Side-chain swaps in a minibinder against a cytochrome P450

The target is a cytochrome P450 from Rhizophagus irregularis, or possibly one domain of it: MDLLLGGTLTTVITLSAIVYYLGHNPKVQKRMVQELDDVLGSDRDSNITIDQVIKLEYTDAIFKEASRLFPTIPVNLRTNAEPNEIAGYKFPAKTQFFIDVERIHRSPDYWTDPDTFNPDRWLNKSDTKMYSSYYQFGGGARECPGKKMALAEVKTLIALLYRNYDIELVDKVSPFNYNYDFINIVQGLEIKIKPRN

The starting binder has 81 residues: MKKRTLKGKYKGLDFEVEIRKDDDGDWYISFDADFDDDPDDDDYQIALAFGFKFLFALVKLISGKKSDDEILKELKDFLDG

A model of the two together, with the target as the first chain:
């Protein structure tokens, strides 16, 4: 049974956020499922190929949006190799900077309607300001080397789950800007599972 | 099927899983990890990983045309193994 989950805990956190946000956004879930049908075809027992996973653009946008709102590493640590200046303050080399990823990902300076789960924001590839403020896998020289694998693994797991089943949250009344506490996502979250027809 | 509480352990963390099936044949599942006094980030991630492992196990068993009792037995075996 362990073959269905990837080997990284980052994958599981992101998958949990996706299930949570899809449960609170049924129109997004419906559109994602339509993409699964269009790309994977009508034989819902067929194997899912890498070429098919690459074509799941809306599912990719959902991954990015869930990761924006629920980043795996909410605070990132960086050290400058050279003296630098930030906001008019000069810093010597080897200064440690704490990057508040959670706050950057929700800043209205970079994101329209920053607290809203809206995967459509990722479908416009020309918005470089938005992409430069996305820190889910780190940024710059420290970007996570497993980014491509984690994305493919999560998209495959989502496809395996949602192509055959409608997945619903029993409690749909919780506020959209809910607590990032992992306990709130795991503890007491009741899921309804029914076959698609 | 009446609500059943299944208990298990995964990587040192104790779990309770509640599972039931309504009259329409829809399955309901929820997870509670038993965190000791001071859980860390690894404990939360273990809980999430187990929750999804169990969810995928359940989904696979439902698709296999097994009886409810057979599914529950295999889920208990999954929790014990």
């Amino acid at each position: 049974m362990d073959l269905l989950l990837g080997g990284t805990l980052t994958t599981v956190i992101t998958l949990s956020a996706i299930v949570y946000y899809l449960g609170h956004n049924p129109k997004v879930q419906k559109r994602m499922v339509q993409e699964l049908d269009d790309v994977l075809g009508s034989d819902r027992d067929s194997n899912i190929t890498i070429d098919q996973v690459i074509k799941l653009e809306y599912t990719d946008a959902i991954f990015k949006e869930a990761s924006r709102l629920f980043p795996t590493i909410p605070v990132n640590l960086r050290t400058n190799a050279e003296p630098n200046e930030i906001a008019g303050y000069k810093f010597p080399a080897k200064t440690q900077f704490f990057i508040d990823v959670e706050r950057i990902h929700r800043s209205p300076d970079y994101w329209t309607d920053p607290d809203t789960f809206n995967p459509d924001r990722w479908l416009n590839k020309s918005d470089t300001k938005m992409y430069s403020s996305y820190y889910q896998f780190g940024g710059g020289a420290r970007e996570c080397p497993g980014k491509k694998m984690a994305l493919a693994e999560v998209k495959t797991l989502i496809a395996l789950l949602y192509r055959n089943y409608d997945i619903e949250l029993v409690d749909k009344v919780s506020p959209f800007n809910y607590n990032y506490d992992f306990i709130n996502i795991v503890q007491g979250l009741e899921i309804k599972i029914k076959p698609r027809n | 099927m009446k609500k059943r509480t299944l208990k298990g352990k995964y990587k040192g963390l104790d779990f309770e899983v509640e599972i039931r099936k309504d009259d329409d044949g829809d399955w309901y599942i929820s997870f509670d990890a038993d965190f000791d006094d001071d859980p860390d980030d690894d404990d939360y991630q273990i809980a999430l990983a187990f929750g999804f492992k169990f969810l995928f196990a359940l989904v696979k068993l439902i698709s296999g045309k097994k009886s409810d009792d057979e599914i529950l037995k295999e889920l208990k075996d999954f929790l014990d193994g």

The site has two parts. The binder's third strand pairs through backbone hydrogen bonds with the target stretch from Gly188 to Ile193, beside the target's charged Glu190, Lys192 and Lys194. The binder's helix lies across a largely hydrophobic target surface that includes Val12, Leu15, Leu161, Tyr165 and Val186.

All structures and binding effects here are computed, not measured. Each mutant is made from the best design so far, called the reference, and compared with it.

1. Problem: Should the D41R mutant bind the target worse than the reference? Solution: No, it is predicted to bind about as well. Asp41, on the binder's helix, has no steady target contact, and the longer arginine only grazes the target's Phe182. The position seems too peripheral for a charge reversal to matter. The starting design remains the reference.

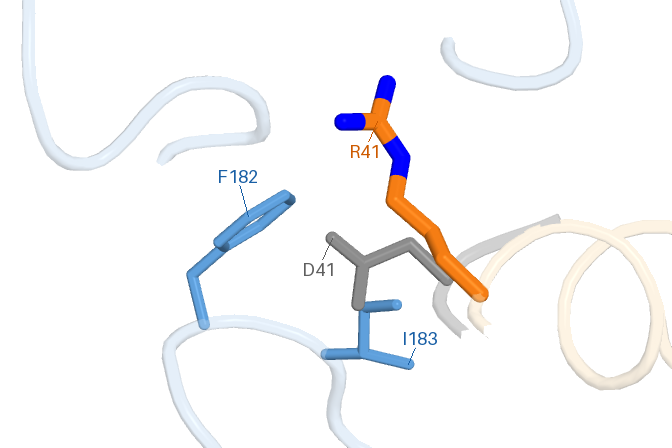
D41R beside target Phe182 and Ile183, with the old side chain in gray, the new one in orange and target residues in blue. The close-ups each come from a single predicted structure, whose polar contacts are dashed; the text counts only contacts that most of the models share.

2. Problem: Is the R20L mutant worse at binding than the reference? Solution: Yes, it is predicted to be far worse. Arg20, on the binder's second strand, forms a salt bridge with the target's Glu190. Leucine offers that acid neither a charge nor a hydrogen bond, which may be why the mutant cannot be placed reliably on the target.

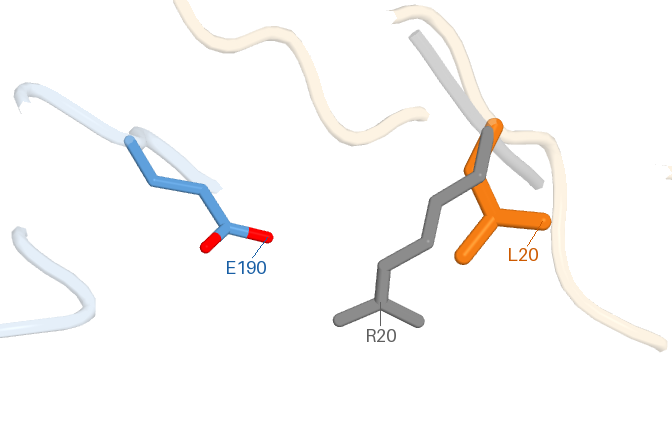
R20L beside target Glu190.

3. Problem: Would the I29R mutant bind less well than the reference? Solution: Yes, far less well, according to the prediction. Ile29, on the binder's third strand, pairs its backbone with the target's Ile191. No dependable complex emerges with arginine. Its backbone could in principle make the same bond, so the likelier trouble is a long, charged side chain in hydrophobic surroundings.

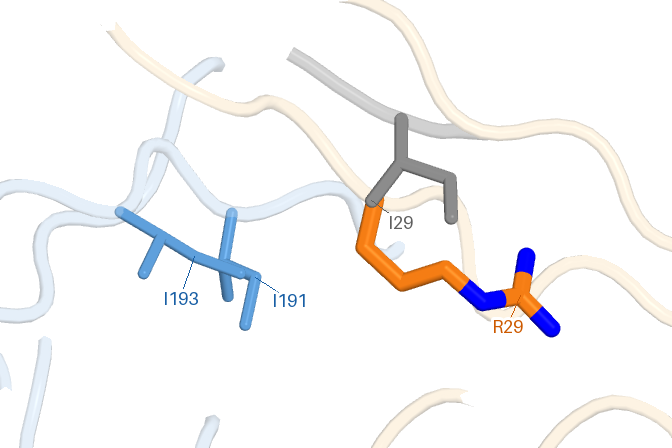
I29R with target Ile191 and Ile193.

4. Problem: What is the predicted binding consequence of combining R20Q, I29L and L48I? Solution: Decline. The binder's Gln20 loses the salt bridge to target Glu190. Leu29 keeps the strand pairing and rests against target Ile191 and Ile193, while helix position 48 trades target Ile13 and Val186 for Val12 and Phe182. The missing charge pair is a plausible cause, given R20L, but the three effects cannot be separated.

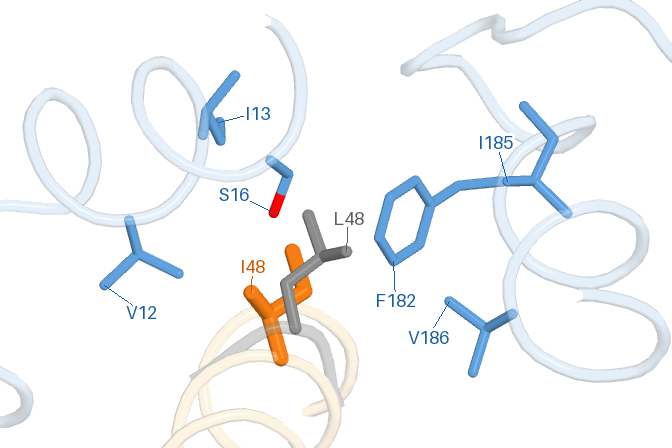
L48I among target Val12, Ile13, Phe182 and Val186.

5. Problem: Is Y28K likely to hurt the interaction with the target? Solution: Yes, it is expected to hurt badly. Tyr28, on the binder's third strand, lies against the target's Val170, Glu190 and Lys192. Lysine removes the broad ring and could bring a positive charge near Lys192. Either might contribute, though the mutant's placement is too uncertain to tell.

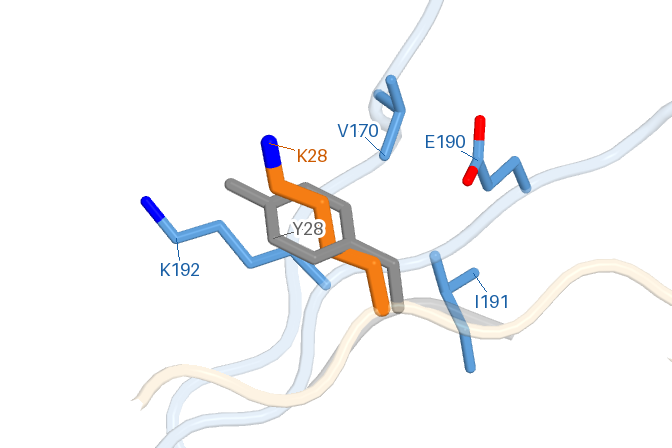
Y28K with target Val170, Glu190 and Lys192.

6. Problem: Judge the mutant carrying S30R, A47L and F52H: does binding drop? Solution: Yes, predicted binding drops sharply. In the reference, strand residue Ser30 touches target Glu190, while on the helix Ala47 skims target Val186 and Phe52 meets target Leu15, Ser16 and Val19. The mutant has no trustworthy bound arrangement. Crowding from two larger side chains, or a polar histidine in a mostly greasy patch, could be responsible.

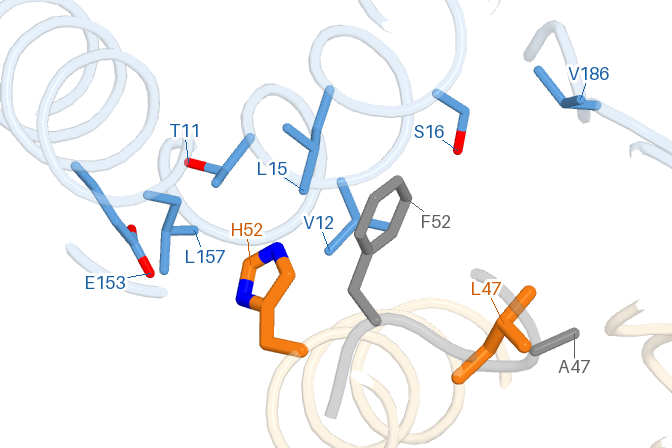
F52H and A47L with target Val12, Leu15, Ser16 and Val186.

7. Problem: Should we expect the I62P mutant to bind worse than the reference? Solution: Yes, the prediction is much worse. Ile62, late in the binder's helix, leans on the target's Tyr165. Proline lacks the amide hydrogen that helical bonding needs, so it may distort this turn as well as remove the contact. How the mutant would sit is unresolved.

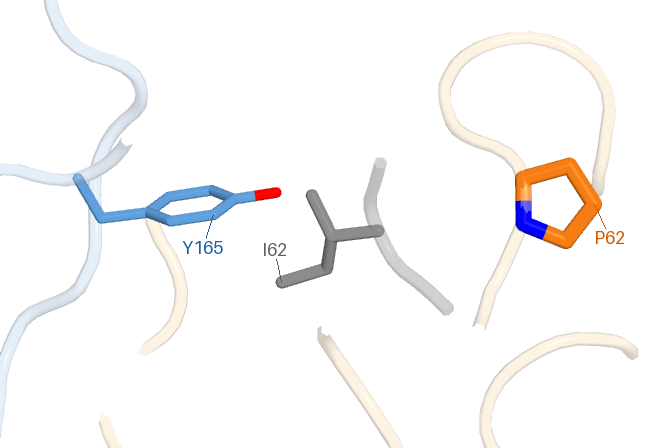
I62P near target Tyr165, with the mutant laid onto the earlier design's pose.

8. Problem: Is the mutant with F52L, F56W and V59L a poorer binder than the reference? Solution: Yes, it is computed to be far poorer. Along the binder's helix, Phe52 meets target Leu15, Ser16 and Val19, Phe56 meets target Leu4, Leu157 and Leu161, and Val59 meets target Tyr165. All three swaps stay hydrophobic, yet no convincing complex results. Shape probably matters here too, although no single swap can be blamed.

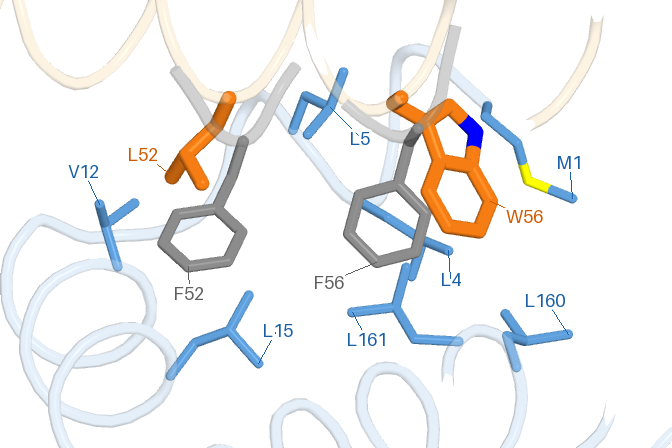
F56W and F52L among target Leu4, Leu5, Leu15 and Leu161.

9. Problem: Would the L48V mutant hold the target less well than the reference? Solution: No, about as well in the prediction. The binder's Leu48 touches target Ile13 and Val186. Valine keeps Val186 and meets target Val12 and Phe182 in place of Ile13, apparently an even exchange of hydrophobic contacts. The swap is not carried forward.

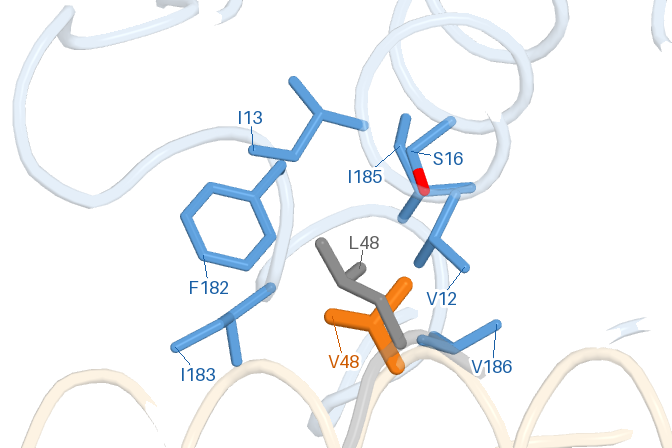
L48V with target Val12, Ile13, Phe182 and Val186.

10. Problem: Briefly, what do A33E, F52Q and F56L together do to predicted binding? Solution: A steep decline. The binder's Ala33 bonds through its backbone to target Gln187, and Phe52 and Phe56 cover the target's leucine-rich patch. The swaps add a charge to the strand and strip two rings from the helix, leaving no reliable fit. Lost hydrophobic surface is a reasonable guess, but each swap's share is unknown.

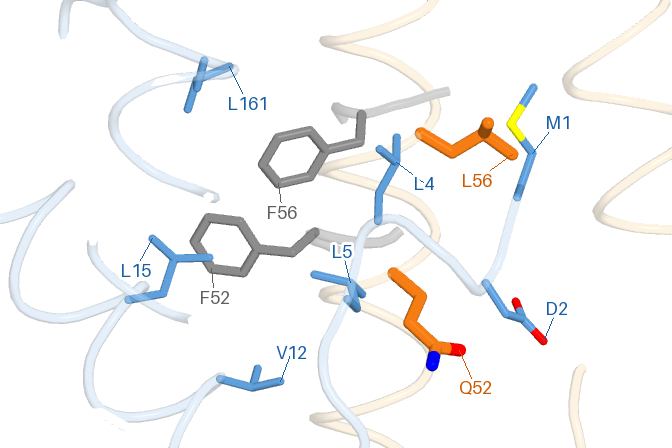
F52Q and F56L near target Leu4, Leu15 and Leu161, with the mutant laid onto the earlier design's pose.

11. Problem: Is L55M likely to weaken the interaction? Solution: Yes, it is predicted to weaken it. Leu55, on the binder's helix, spans target Leu161 and Ile193, linking the two parts of the site. Methionine touches target Ile191 instead. Branched leucine seems to fill this junction better, and new contacts from binder Leu48 to target Phe182 and binder Phe52 to target Val12 do not compensate.

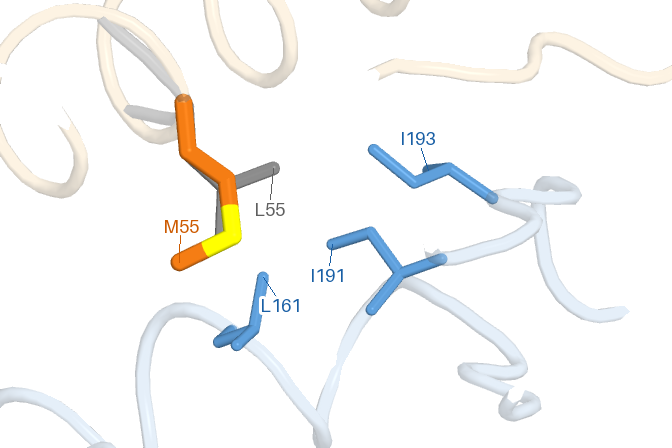
L55M with target Leu161, Ile191 and Ile193.

12. Problem: Judge the Y28T mutant: does binding fall? Solution: Yes, modelled binding falls. Threonine keeps the contact with target Glu190 but no longer reaches Val170 or Lys192. Elsewhere, binder Leu48 picks up target Phe182 and binder Phe56 loses target Leu4. Threonine generally suits strands, so the cost probably comes from giving up tyrosine's wide surface.

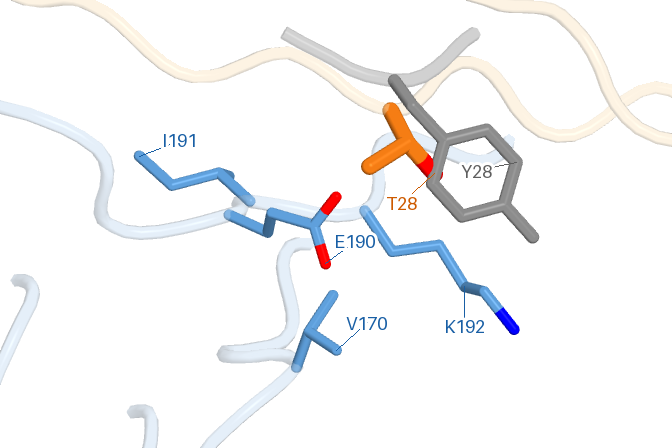
Y28T with target Val170, Glu190 and Lys192.

13. Problem: Should the mutant with D32A, F35I and L58R bind worse than the reference? Solution: Yes, it is expected to bind far worse. The binder's Asp32 hydrogen-bonds to the backbone of target Gly188, loop residue Phe35 rests on target Gln187, and helix residue Leu58 brushes target Ile193. A charge beside that isoleucine could be costly, but with three swaps and no credible placement the cause stays open.

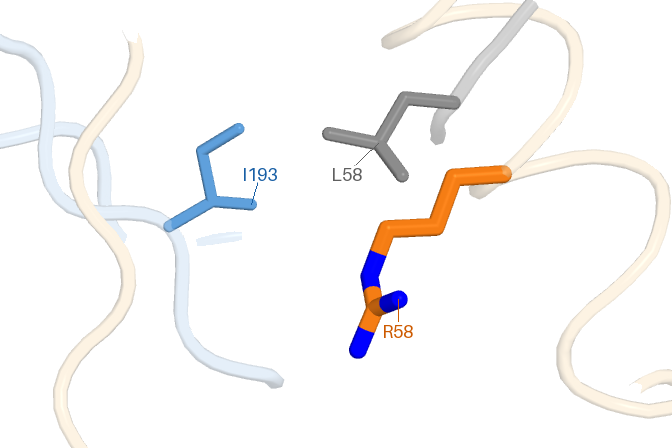
L58R near target Ile193, with the mutant laid onto the earlier design's pose.

14. Problem: Is the D26N mutant worse at binding than the reference? Solution: No, it is predicted to be better. Asp26, on the binder's third strand, lies against target Lys192 and Lys194 and forms a salt bridge with Lys192. Neutral asparagine keeps both contacts without the bridge, and binder Leu48 gains target Phe182. These contacts do not readily explain the improvement. This mutant becomes the reference.

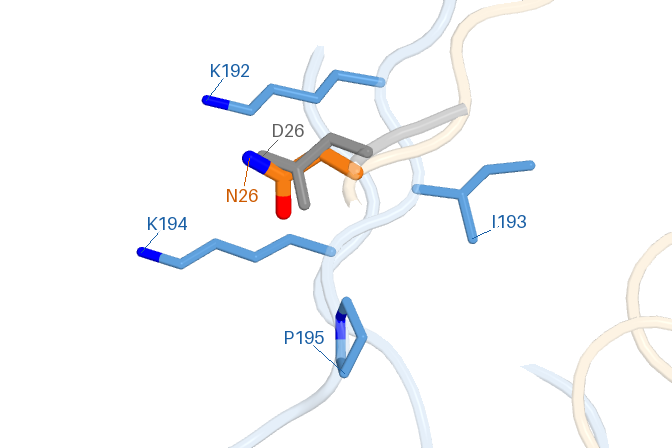
D26N beside target Lys192 and Lys194.

15. Problem: Would adding A33V, F52M and S63N make the design bind less well? Solution: No, it is predicted to bind better. On the binder's strand, Val33 exchanges a backbone hydrogen bond with target Val186 for packing against it, and keeps its bond to target Gln187. On the helix, flexible Met52 retains target Leu15 and Ser16 and reaches Leu5 in place of Val19. Asn63 presses against target Tyr165 and hydrogen-bonds to it, where serine only grazes it. Neighbors shift too: binder Ser30 now bonds to the backbone of target Gly188, and binder Phe56 gains target Leu15. A closer overall fit may explain the gain, which belongs to the swaps jointly. All three join D26N in the reference.

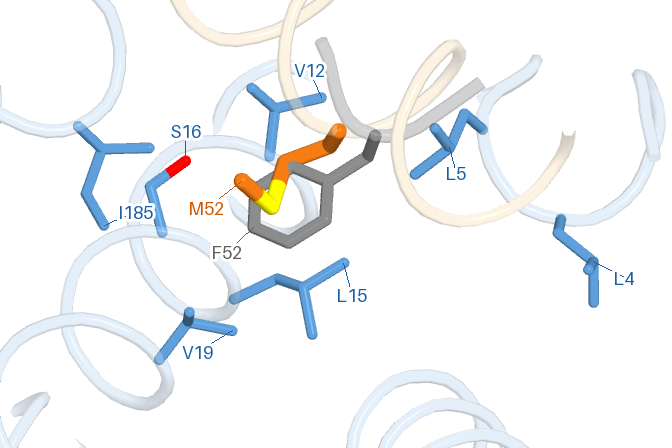
F52M among target Leu5, Leu15, Ser16 and Val19.

16. Problem: What is the predicted effect of I29A on binding? Solution: Decline. Alanine preserves the backbone bond to target Ile191 but loses isoleucine's packing against target Ile191 and Ile193. Binder Ser30, Val33 and Gln45 also lose contacts. Strand pairing evidently benefits from a substantial hydrophobic side chain here.

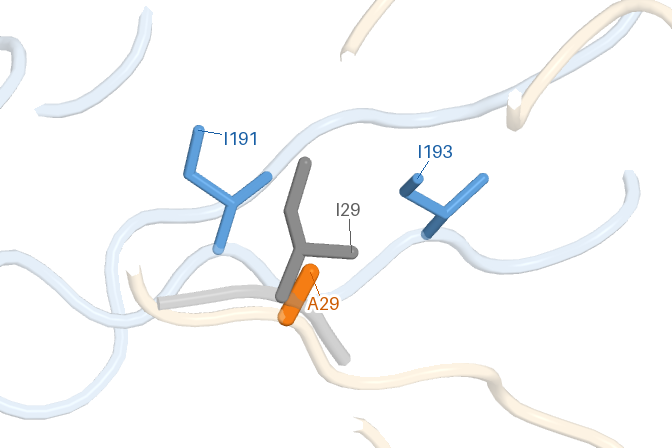
I29A with target Ile191 and Ile193.

17. Problem: Are R20F, F35Y and I62V together likely to hurt the interaction? Solution: Yes, a severe loss is predicted. The binder's Arg20, Phe35 and Ile62 engage target Glu190, Gln187 and Tyr165 respectively, and the mutant finds no clear binding position. Phenylalanine cannot form the salt bridge, echoing R20L, though the added hydroxyl at position 35 and the shorter side chain at 62 may contribute.

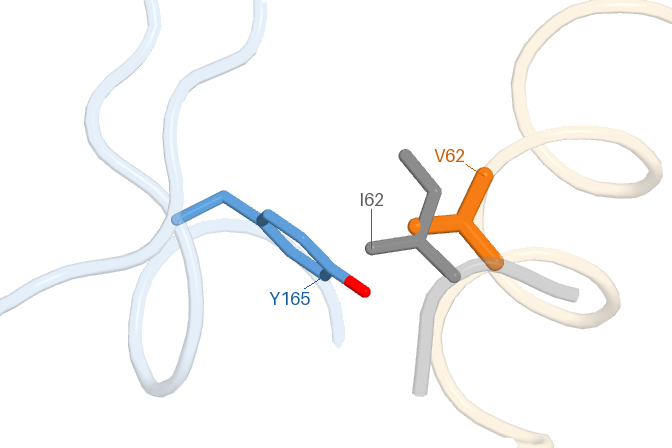
I62V beside target Tyr165.

18. Problem: Judge the A49M mutant: does binding drop? Solution: No, predicted binding holds steady. Ala49, on the binder's helix, touches target Val12, and methionine extends to target Leu9 as well. Meanwhile binder Ser30 loses its bond to target Gly188. There seems to be room for a larger side chain but no net benefit, so the swap is not kept.

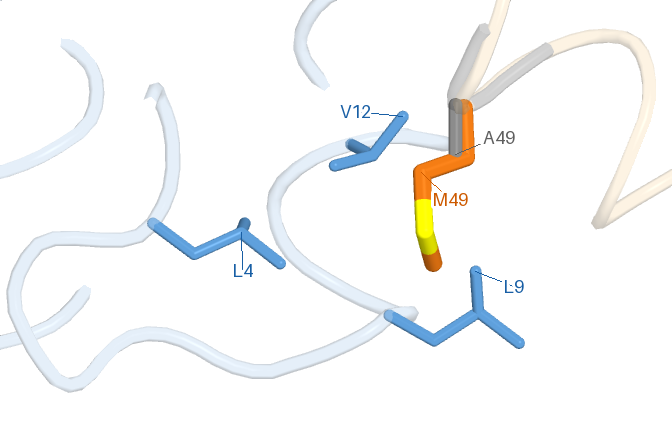
A49M with target Leu4, Leu9 and Val12.

The best design carries D26N, A33V, F52M and S63N, has a confidently modelled interface, and is predicted to bind far better than the start: MKKRTLKGKYKGLDFEVEIRKDDDGNWYISFDVDFDDDPDDDDYQIALAFGMKFLFALVKLINGKKSDDEILKELKDFLDG

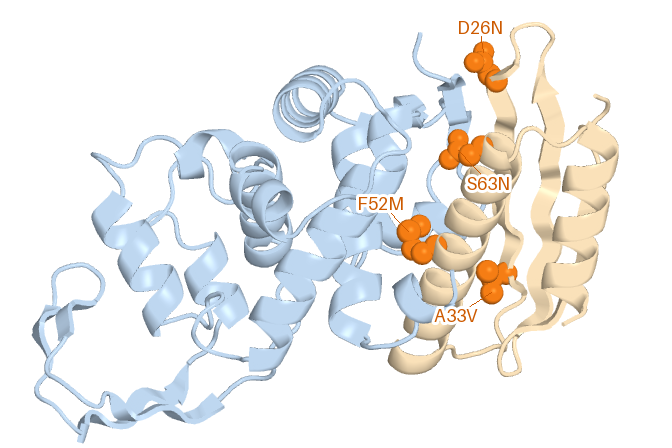
The final complex, with the target in pale blue, the binder in pale orange and side chains that differ from the start as orange spheres.

On the binder's strands, the predictions favor arginine at position 20 opposite target Glu190, a broad tyrosine at 28, and a bulky hydrophobic residue at 29 against target Ile191 and Ile193. Neutral asparagine is preferred to aspartate at 26, so not every salt bridge is worth keeping.

On the helix, they favor leucine at 55 between target Leu161 and Ile193. Met52 and Asn63 are favored as a set with strand residue Val33. Phe56, Val59 and Ile62 supply hydrophobic packing around target Leu161 and Tyr165, though their individual needs are less certain. Positions 41, 48 and 49 each tolerate the single swap tried.

The predictions argue against a hydrophobic residue at binder position 20, positive charges or small side chains at 28 and 29, proline at 62, and the tested combinations that replace both Phe52 and Phe56.